# Fitting an antibody to a thioesterase's strand and helix

A protein surface that mixes exposed backbone, charged side chains and small hydrophobic patches is awkward to bind. Covering it displaces water, and each buried polar group then needs a new partner. Our target, a thioesterase from Pseudomonadota, poses this problem along an N-terminal strand flanked by loops and a helix.

Target sequence: MAGLRIYETAILPEWIDYNGHLRDAYYTLIVSLASDALMDRLHLDAAYRKRTSCTLYTVEMHIHYLDEVKATDTALVGVRIVGADHKRIHAAFEILRAGHTGAAAVAEVMLLHVRQQGETAASVPFPPEVQAAIAQLEAETAGLSAAGPPSRRLELSSAPRSS

The binder is an antibody Fv, with its heavy and light chains each numbered sequentially.

Starting design: VH: QVQLQQSGAELARPGASVKLSCKATGYTFTNSEIQWVKQRPGQGMEWIGAIIILKDITRYTQKFKGKATLTADKSSSTAFMQLRSLASEDSAVYYCARQNNGQFYVVLEYWGQGTTLTVSS VL: QAVVTQESALTTSPGETVTLTCRSSTGIPISNLVVNWVQEKPDHLFTGLIGGISNRVPGVPARFSGSLIGDKAALTITGAQTEDEAIYFCALLFDDHWVFGGGTKLTVL

Co-folded model of the target and the binder:
Amino acid sequence: MAGLRIYETAILPEWIDYNGHLRDAYYTLIVSLASDALMDRLHLDAAYRKRTSCTLYTVEMHIHYLDEVKATDTALVGVRIVGADHKRIHAAFEILRAGHTGAAAVAEVMLLHVRQQGETAASVPFPPEVQAAIAQLEAETAGLSAAGPPSRRLELSSAPRSS
Amino acid sequence: QVQLQQSGAELARPGASVKLSCKATGYTFTNSEIQWVKQRPGQGMEWIGAIIILKDITRYTQKFKGKATLTADKSSSTAFMQLRSLASEDSAVYYCARQNNGQFYVVLEYWGQGTTLTVSS
Amino acid sequence: QAVVTQESALTTSPGETVTLTCRSSTGIPISNLVVNWVQEKPDHLFTGLIGGISNRVPGVPARFSGSLIGDKAALTITGAQTEDEAIYFCALLFDDHWVFGGGTKLTVL
């Protein structure tokens, strides 16, 4: 597992397409649910959101689909903190099938701390307790390797060169 | 309350077949996976297989392929295990267990009371 | 063909802390498996205690905790009680099948 294990889920039958495989959209749902688990780990839980009106918005996600996931699989999700600043977290996620060593998908997510005000939201700095939790998690995951390819602009590529 | 009620004790002859039942109450039956486990006296637990109720997807450990058949009846909220070609080594207590398909963790949360099967001539 | 290994028996006293362990015979790291702890009380009364590595099933007392220690899964009972006398099974999910350990009989004297 190339990250701190923060989430697991059975593959729900309604997530499976007619080919018996997890639909592409539900890989992103699993990452989103793992992001909720990350928030709880960082003290950005339901009580925090109610008390402060603050939350994390996903502002960008890049995902690579590396292997199929089937109805009989269980997904395990690891997280690594790639970096953070005073109001943002760059997190990397790995989706792994239980009993396997290779990732089924990898994702990078940019998370933004916001305070919600009616119909609008404004970015705000993390409070010190949350900054400390982020720094601690970043340190705990600093020695972990990337689980898959880096994000890039999509393009139709030419055939690989042998030299 | 979640309950798994298994059928009563069975006595069978070698070579026969038996069908064990596991009736679920207290939750939405199609929102679960049912596991089947064998336990012989003084021995550990041996996983037989599972059925994903909503999609009728089954899986078995290699030892029980061809021996066990898992089915379910959604209208009666009942899972079944048929064991064929019975032999003395099939004498055991058989359990069904509900695997929670929730989004926090995977757990064998609730277990039936077990069905004792005795195979004798 | 995986084998899941547990202590066969442990003895503790009321109020003591005891840790049960569980490991796999495969080369797959325990962090890549689903870990469950299941309690068997007399007359075949089975209940799930821990799902995931550390998630207590609702209603399970807080004295039960799950963790990973090195290459093993661990169940710790902090402040054991006489009612905790039972057999505790570790179950590991490999790919699409569960494998149970032999169970640890915990005696509380």

All structures and outcomes here are computed, with no experiment behind them. Each mutant is compared with the baseline, the best design up to that point.

## The loops along the strand

First comes heavy N101T + light L33F + light V34P + light D95S. The predicted call is reduced binding. Light Ser95 replaces a potentially repulsive approach to target Asp73 with a hydrogen bond, but gives up the bond to target His100. Light Pro34 trades target Thr74 for Leu76 and Ala98, while light Phe33 adds contact with target Gly99 and heavy Thr101 with target Leu12. These contacts do not explain the decline, and the starting design stays.

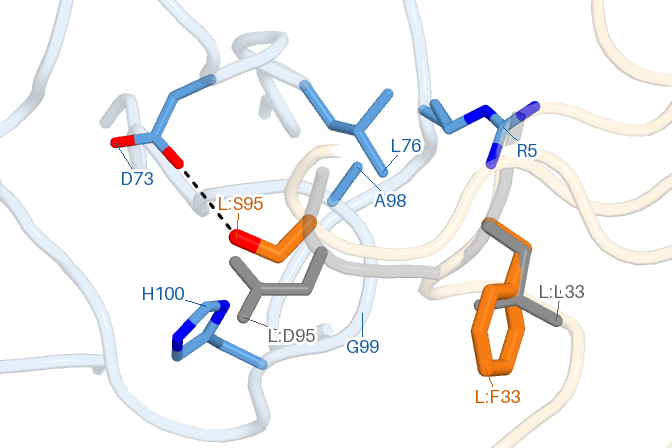
Light D95S and L33F near target Arg5, Asp73, Gly99 and His100, with old side chains gray, new ones orange and target residues blue. Each close-up shows one of several predicted models, with close polar atoms joined by dashes; some don't hold up in repeat predictions, and the text doesn't count them.

Upon heavy F104L, the complex is predicted to form more readily. In CDR-H3, the phenylalanine only grazes target Tyr7 and Glu8, whereas leucine makes a backbone-to-backbone hydrogen bond with Glu8. That pairing may account for the gain, though it is unclear why leucine encourages it here. This mutant becomes the baseline.

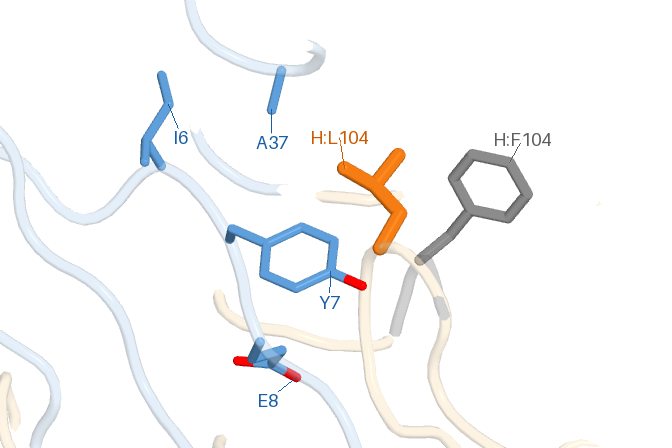
Heavy F104L beside target Tyr7, Glu8 and Ala37.

Light L93F leaves the modelled complex about as stable as before. The CDR-L3 ring keeps leucine's contact with target Thr74 and adds Ala98, but light Asp96 loses touch with target Thr72. The changes may simply cancel, and leucine stays.

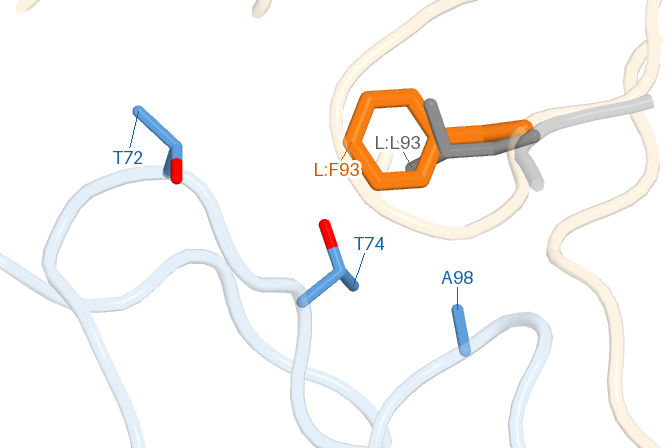
Light L93F with target Thr72, Thr74 and Ala98.

## CDR-L1, CDR-L2 and the target's N-terminus

Next is heavy N101R + heavy G102S + light S31E + light N32V, which is expected to reduce binding. Light Glu31 gains a hydrogen bond to the backbone of target Met1. However, light Val32 cannot reproduce asparagine's side-chain bonds to the Met1 and His100 backbones, and heavy position 102 loses its bond to target Thr9. Those losses plausibly outweigh the gain, so the baseline holds.

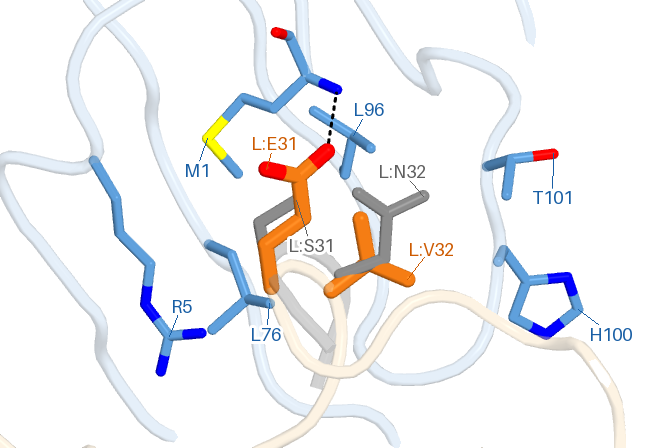
Light N32V and S31E among target Met1, Arg5, Leu96 and His100.

With light S31Y, the complex forms more readily in the prediction. Serine offers only a backbone hydrogen bond to target Arg5. Tyrosine keeps it, lies against target Ala2, Gly3, Arg5 and Leu96, and bonds to the Gly3 backbone. A broad ring with a polar tip seems well suited to this mix of hydrophobic surface and exposed main chain. A few heavy-chain contacts lapse, but Tyr31 joins the baseline.

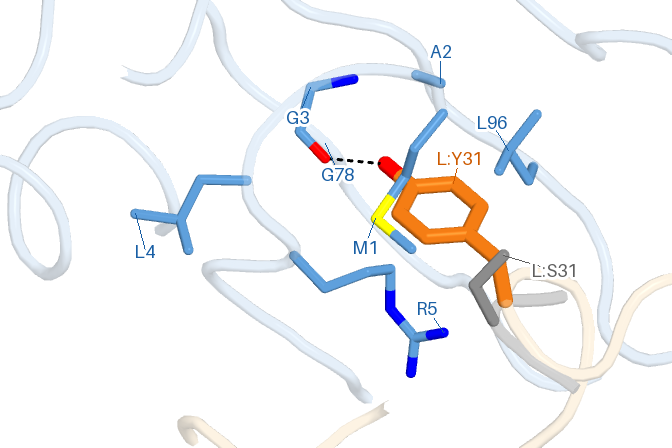
Light S31Y against target Ala2, Gly3, Arg5 and Leu96.

The computed outcome of light G52T is a less stable complex. Glycine in CDR-L2 lies just within reach of target Glu8, while threonine hydrogen-bonds to it and touches Arg5. The heavy chain also gains contacts, but light Val34 comes off target Thr74. A side chain here may shift the neighbouring loops, although the contacts give no clear explanation. Glycine stays.

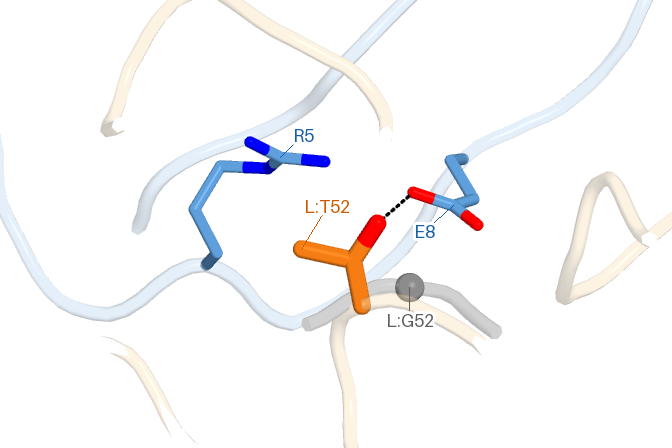
Light G52T next to target Arg5 and Glu8.

For light V34N, the predicted call is sharply reduced binding, and the mutant is dropped. Valine sits against target Glu8 and Thr74, but with asparagine no reliable binding arrangement emerges, so its contacts cannot be read. One possibility is that this spot needs a compact hydrophobic group and cannot satisfy an amide.

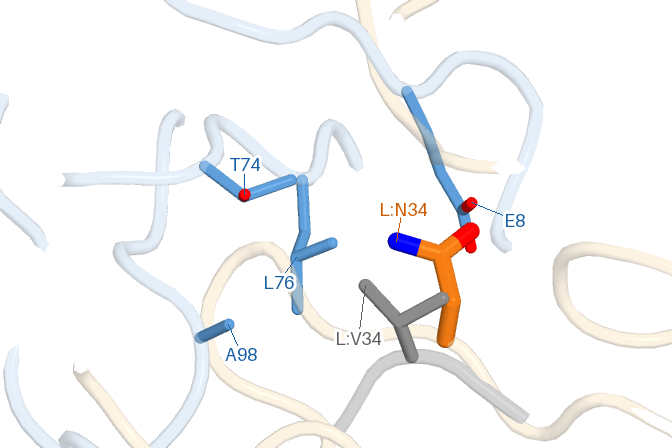
Light V34N, overlaid on the baseline's pose, near target Glu8, Thr74, Leu76 and Ala98.

## CDR-H3 and CDR-L1 together

Upon heavy I53V + heavy L104F + light Y31S + light N32Q, the modelled complex forms far less readily. Light Ser31 surrenders all the tyrosine's side-chain contacts, and light Gln32 loses the bond to target His100. Heavy Phe104 touches target Tyr7 and Ala37 but no longer pairs with Glu8, while heavy position 53 has no steady contact either way. Undoing both earlier gains probably explains much of the drop. The baseline stands.

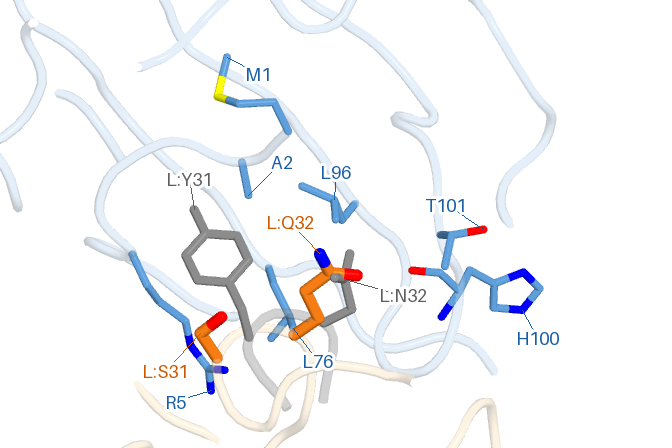
Light N32Q and Y31S near target Ala2, Arg5, Leu96 and His100.

Heavy L104V + heavy Y105W + light Y31L + light I53W is predicted to destabilize the complex greatly. Heavy Val104 preserves the pairing with target Glu8, and neither tryptophan finds a new partner. Light Leu31 retains only the backbone bond to target Arg5, hinting that hydrophobicity alone cannot replace tyrosine, though the other substitutions may contribute. None is kept.

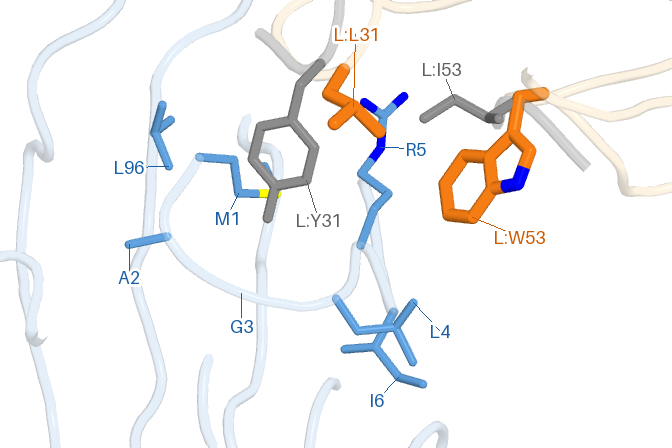
Light Y31L and I53W beside target Ala2, Gly3, Arg5 and Leu96.

## The heavy chain, the strand and the helix

Now consider heavy I57L + heavy L104F + light I30V + light D96K, where the predicted call is reduced binding. Light Lys96 hydrogen-bonds to target Thr72, but heavy Arg59 loses that same residue. Heavy Leu57 and light Val30 make little or no contact. Heavy Phe104 touches target Tyr7 and Ala37 and this time keeps the Glu8 pairing, so phenylalanine does not preclude that bond. With no clear culprit, the baseline stays.

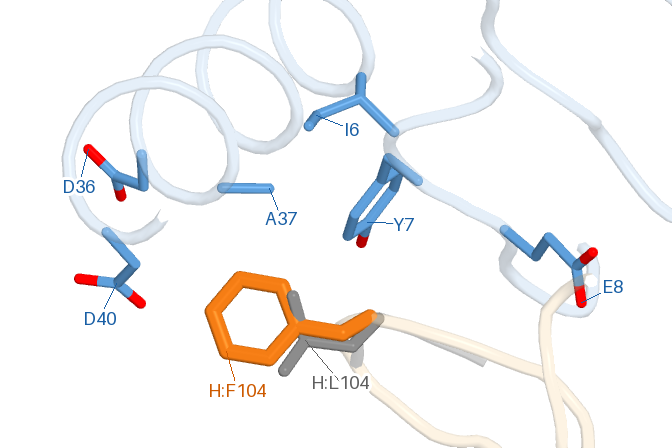
Heavy L104F with target Tyr7, Glu8, Asp36, Ala37 and Asp40.

Upon heavy K55Q + heavy L104Y + heavy E109D + light L93A, the complex is expected to form more readily. Heavy Tyr104 keeps leucine's pairing with target Glu8, lies against Tyr7 and reaches the helix at Asp36, Ala37 and Asp40. There it hydrogen-bonds to the Asp36 backbone and the Asp40 side chain. Heavy Asn101 also gains bonds to target Thr9 and Ala10.

Heavy Gln55 covers target Pro13 as lysine does, heavy Asp109 makes no steady contact, and light Ala93 gives up target Thr74. The tyrosine shows the most conspicuous change, but this mutant cannot apportion credit. All four enter the baseline.

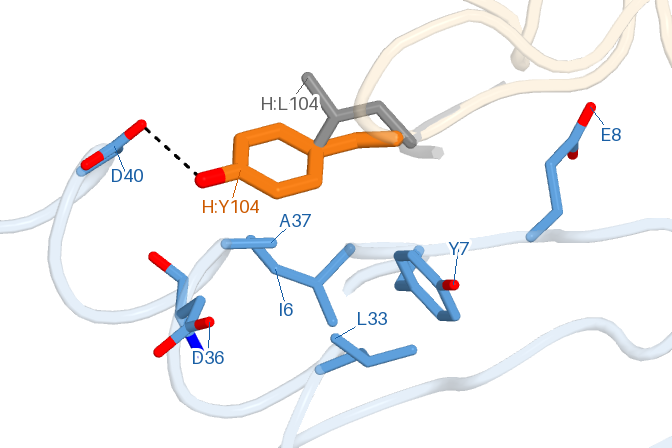
Heavy L104Y between target Tyr7 and Glu8 and the helix residues Asp36, Ala37 and Asp40.

The computed outcome of heavy I52V + heavy Y104M + light N32S + light L33F is a much less stable complex. Heavy Met104 still touches target Tyr7 and Ala37 but misses both aspartates. Light Ser32 loses the bond to target His100, and heavy Val52 makes no steady contact. Light Phe33's added contact with target Gly99 apparently cannot compensate, and the mutant is set aside.

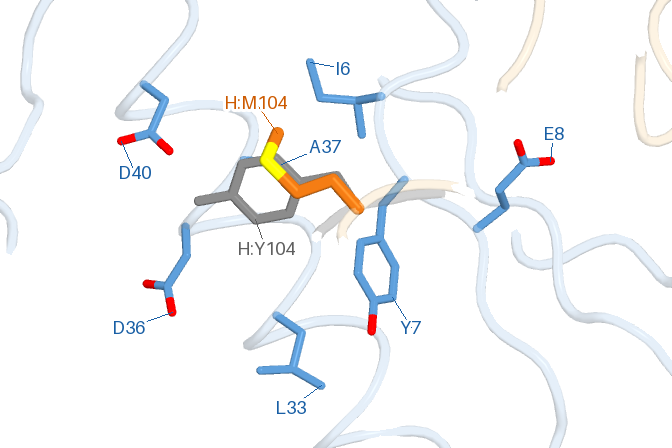
Heavy Y104M near target Tyr7, Asp36, Ala37 and Asp40.

For heavy Y104F alone, the prediction is reduced binding. The ring touches the same target residues and the Glu8 pairing survives, but both hydrogen bonds to the helix vanish, as do heavy Asn101's bonds to the strand. Since only the hydroxyl is removed, it probably anchors the ring to the helix and helps position the loop. Tyrosine stays.

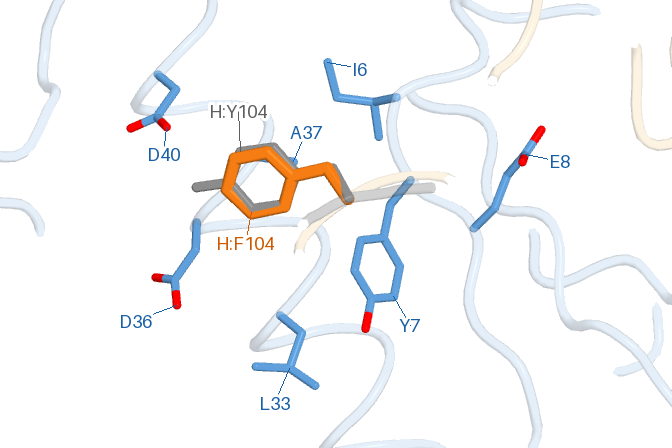
Heavy Y104F facing target Tyr7, Asp36, Ala37 and Asp40.

With heavy R59L + heavy N101D + heavy Y104W + heavy V106F, the modelled complex forms far less readily. Heavy Leu59 loses target Thr72, and heavy Asp101 loses Thr9 and Ala10. Heavy Trp104 misses the helix aspartates, while heavy Phe106 merely repeats valine's contacts. Larger rings seem a poor trade for well-placed polar groups, and the baseline holds.

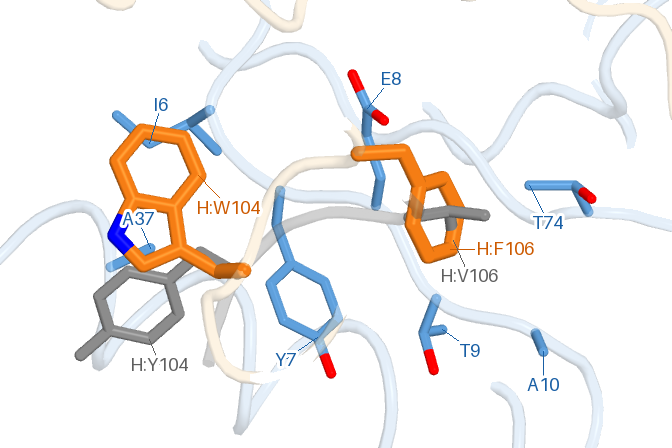
Heavy Y104W and V106F among target Tyr7, Glu8, Thr9, Ala37 and Thr74.

Heavy N101Q + heavy Y105H + light G52Q + light I53L is predicted to destabilize the complex severely. Heavy Gln101 loses asparagine's hydrogen bonds, heavy His105 only brushes target Glu8, and light Leu53 stays on target Arg5. Light Gln52 presses against target Tyr7 and Glu8, while heavy Tyr104 loses its Glu8 pairing. Crowding at the strand is a possible cause. The baseline is unchanged.

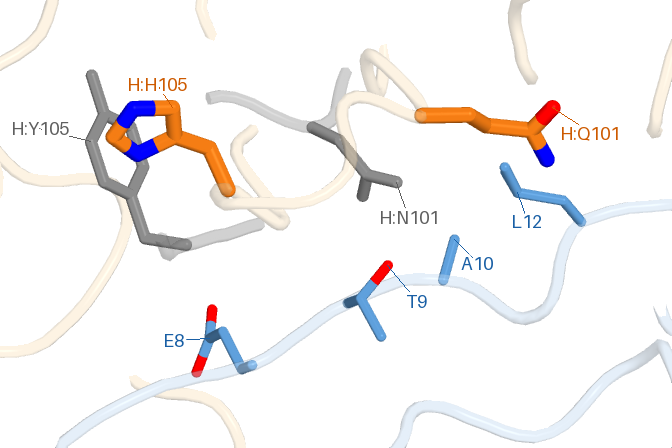
Heavy N101Q and Y105H along target Glu8, Thr9, Ala10 and Leu12.

## What this target asks of a binder

The best design carries heavy K55Q + heavy F104Y + heavy E109D + light S31Y + light L93A. Its interface is confidently modelled, and its predicted binding is far better than the starting design's.

Final design: VH: QVQLQQSGAELARPGASVKLSCKATGYTFTNSEIQWVKQRPGQGMEWIGAIIILQDITRYTQKFKGKATLTADKSSSTAFMQLRSLASEDSAVYYCARQNNGQYYVVLDYWGQGTTLTVSS VL: QAVVTQESALTTSPGETVTLTCRSSTGIPIYNLVVNWVQEKPDHLFTGLIGGISNRVPGVPARFSGSLIGDKAALTITGAQTEDEAIYFCALAFDDHWVFGGGTKLTVL

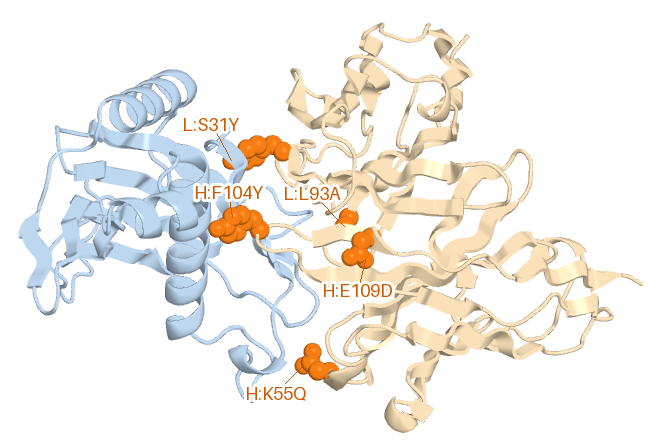
The whole final complex, with the target pale blue, the binder pale orange and side chains that differ from the start as orange spheres.

The predictions favor backbone hydrogen bonds along the target's strand, from light 31 and 33 to Arg5 and from heavy 104 and 106 to Glu8, supported by two tyrosines. Light Tyr31 covers the target's N-terminus and Leu96, while heavy Tyr104 needs its hydroxyl to bond with target Asp36 and Asp40.

They also favor a compact hydrophobic valine at light 34 and glycine at light 52. Asparagines at light 32 and heavy 101 supply short amides that reach the target's backbone, though the evidence for them comes only from combined mutants.

Avoid an amide at light 34, added bulk at light 52, and replacing either tyrosine with a purely hydrophobic side chain. In these models, extra contact alone is no guarantee of better binding.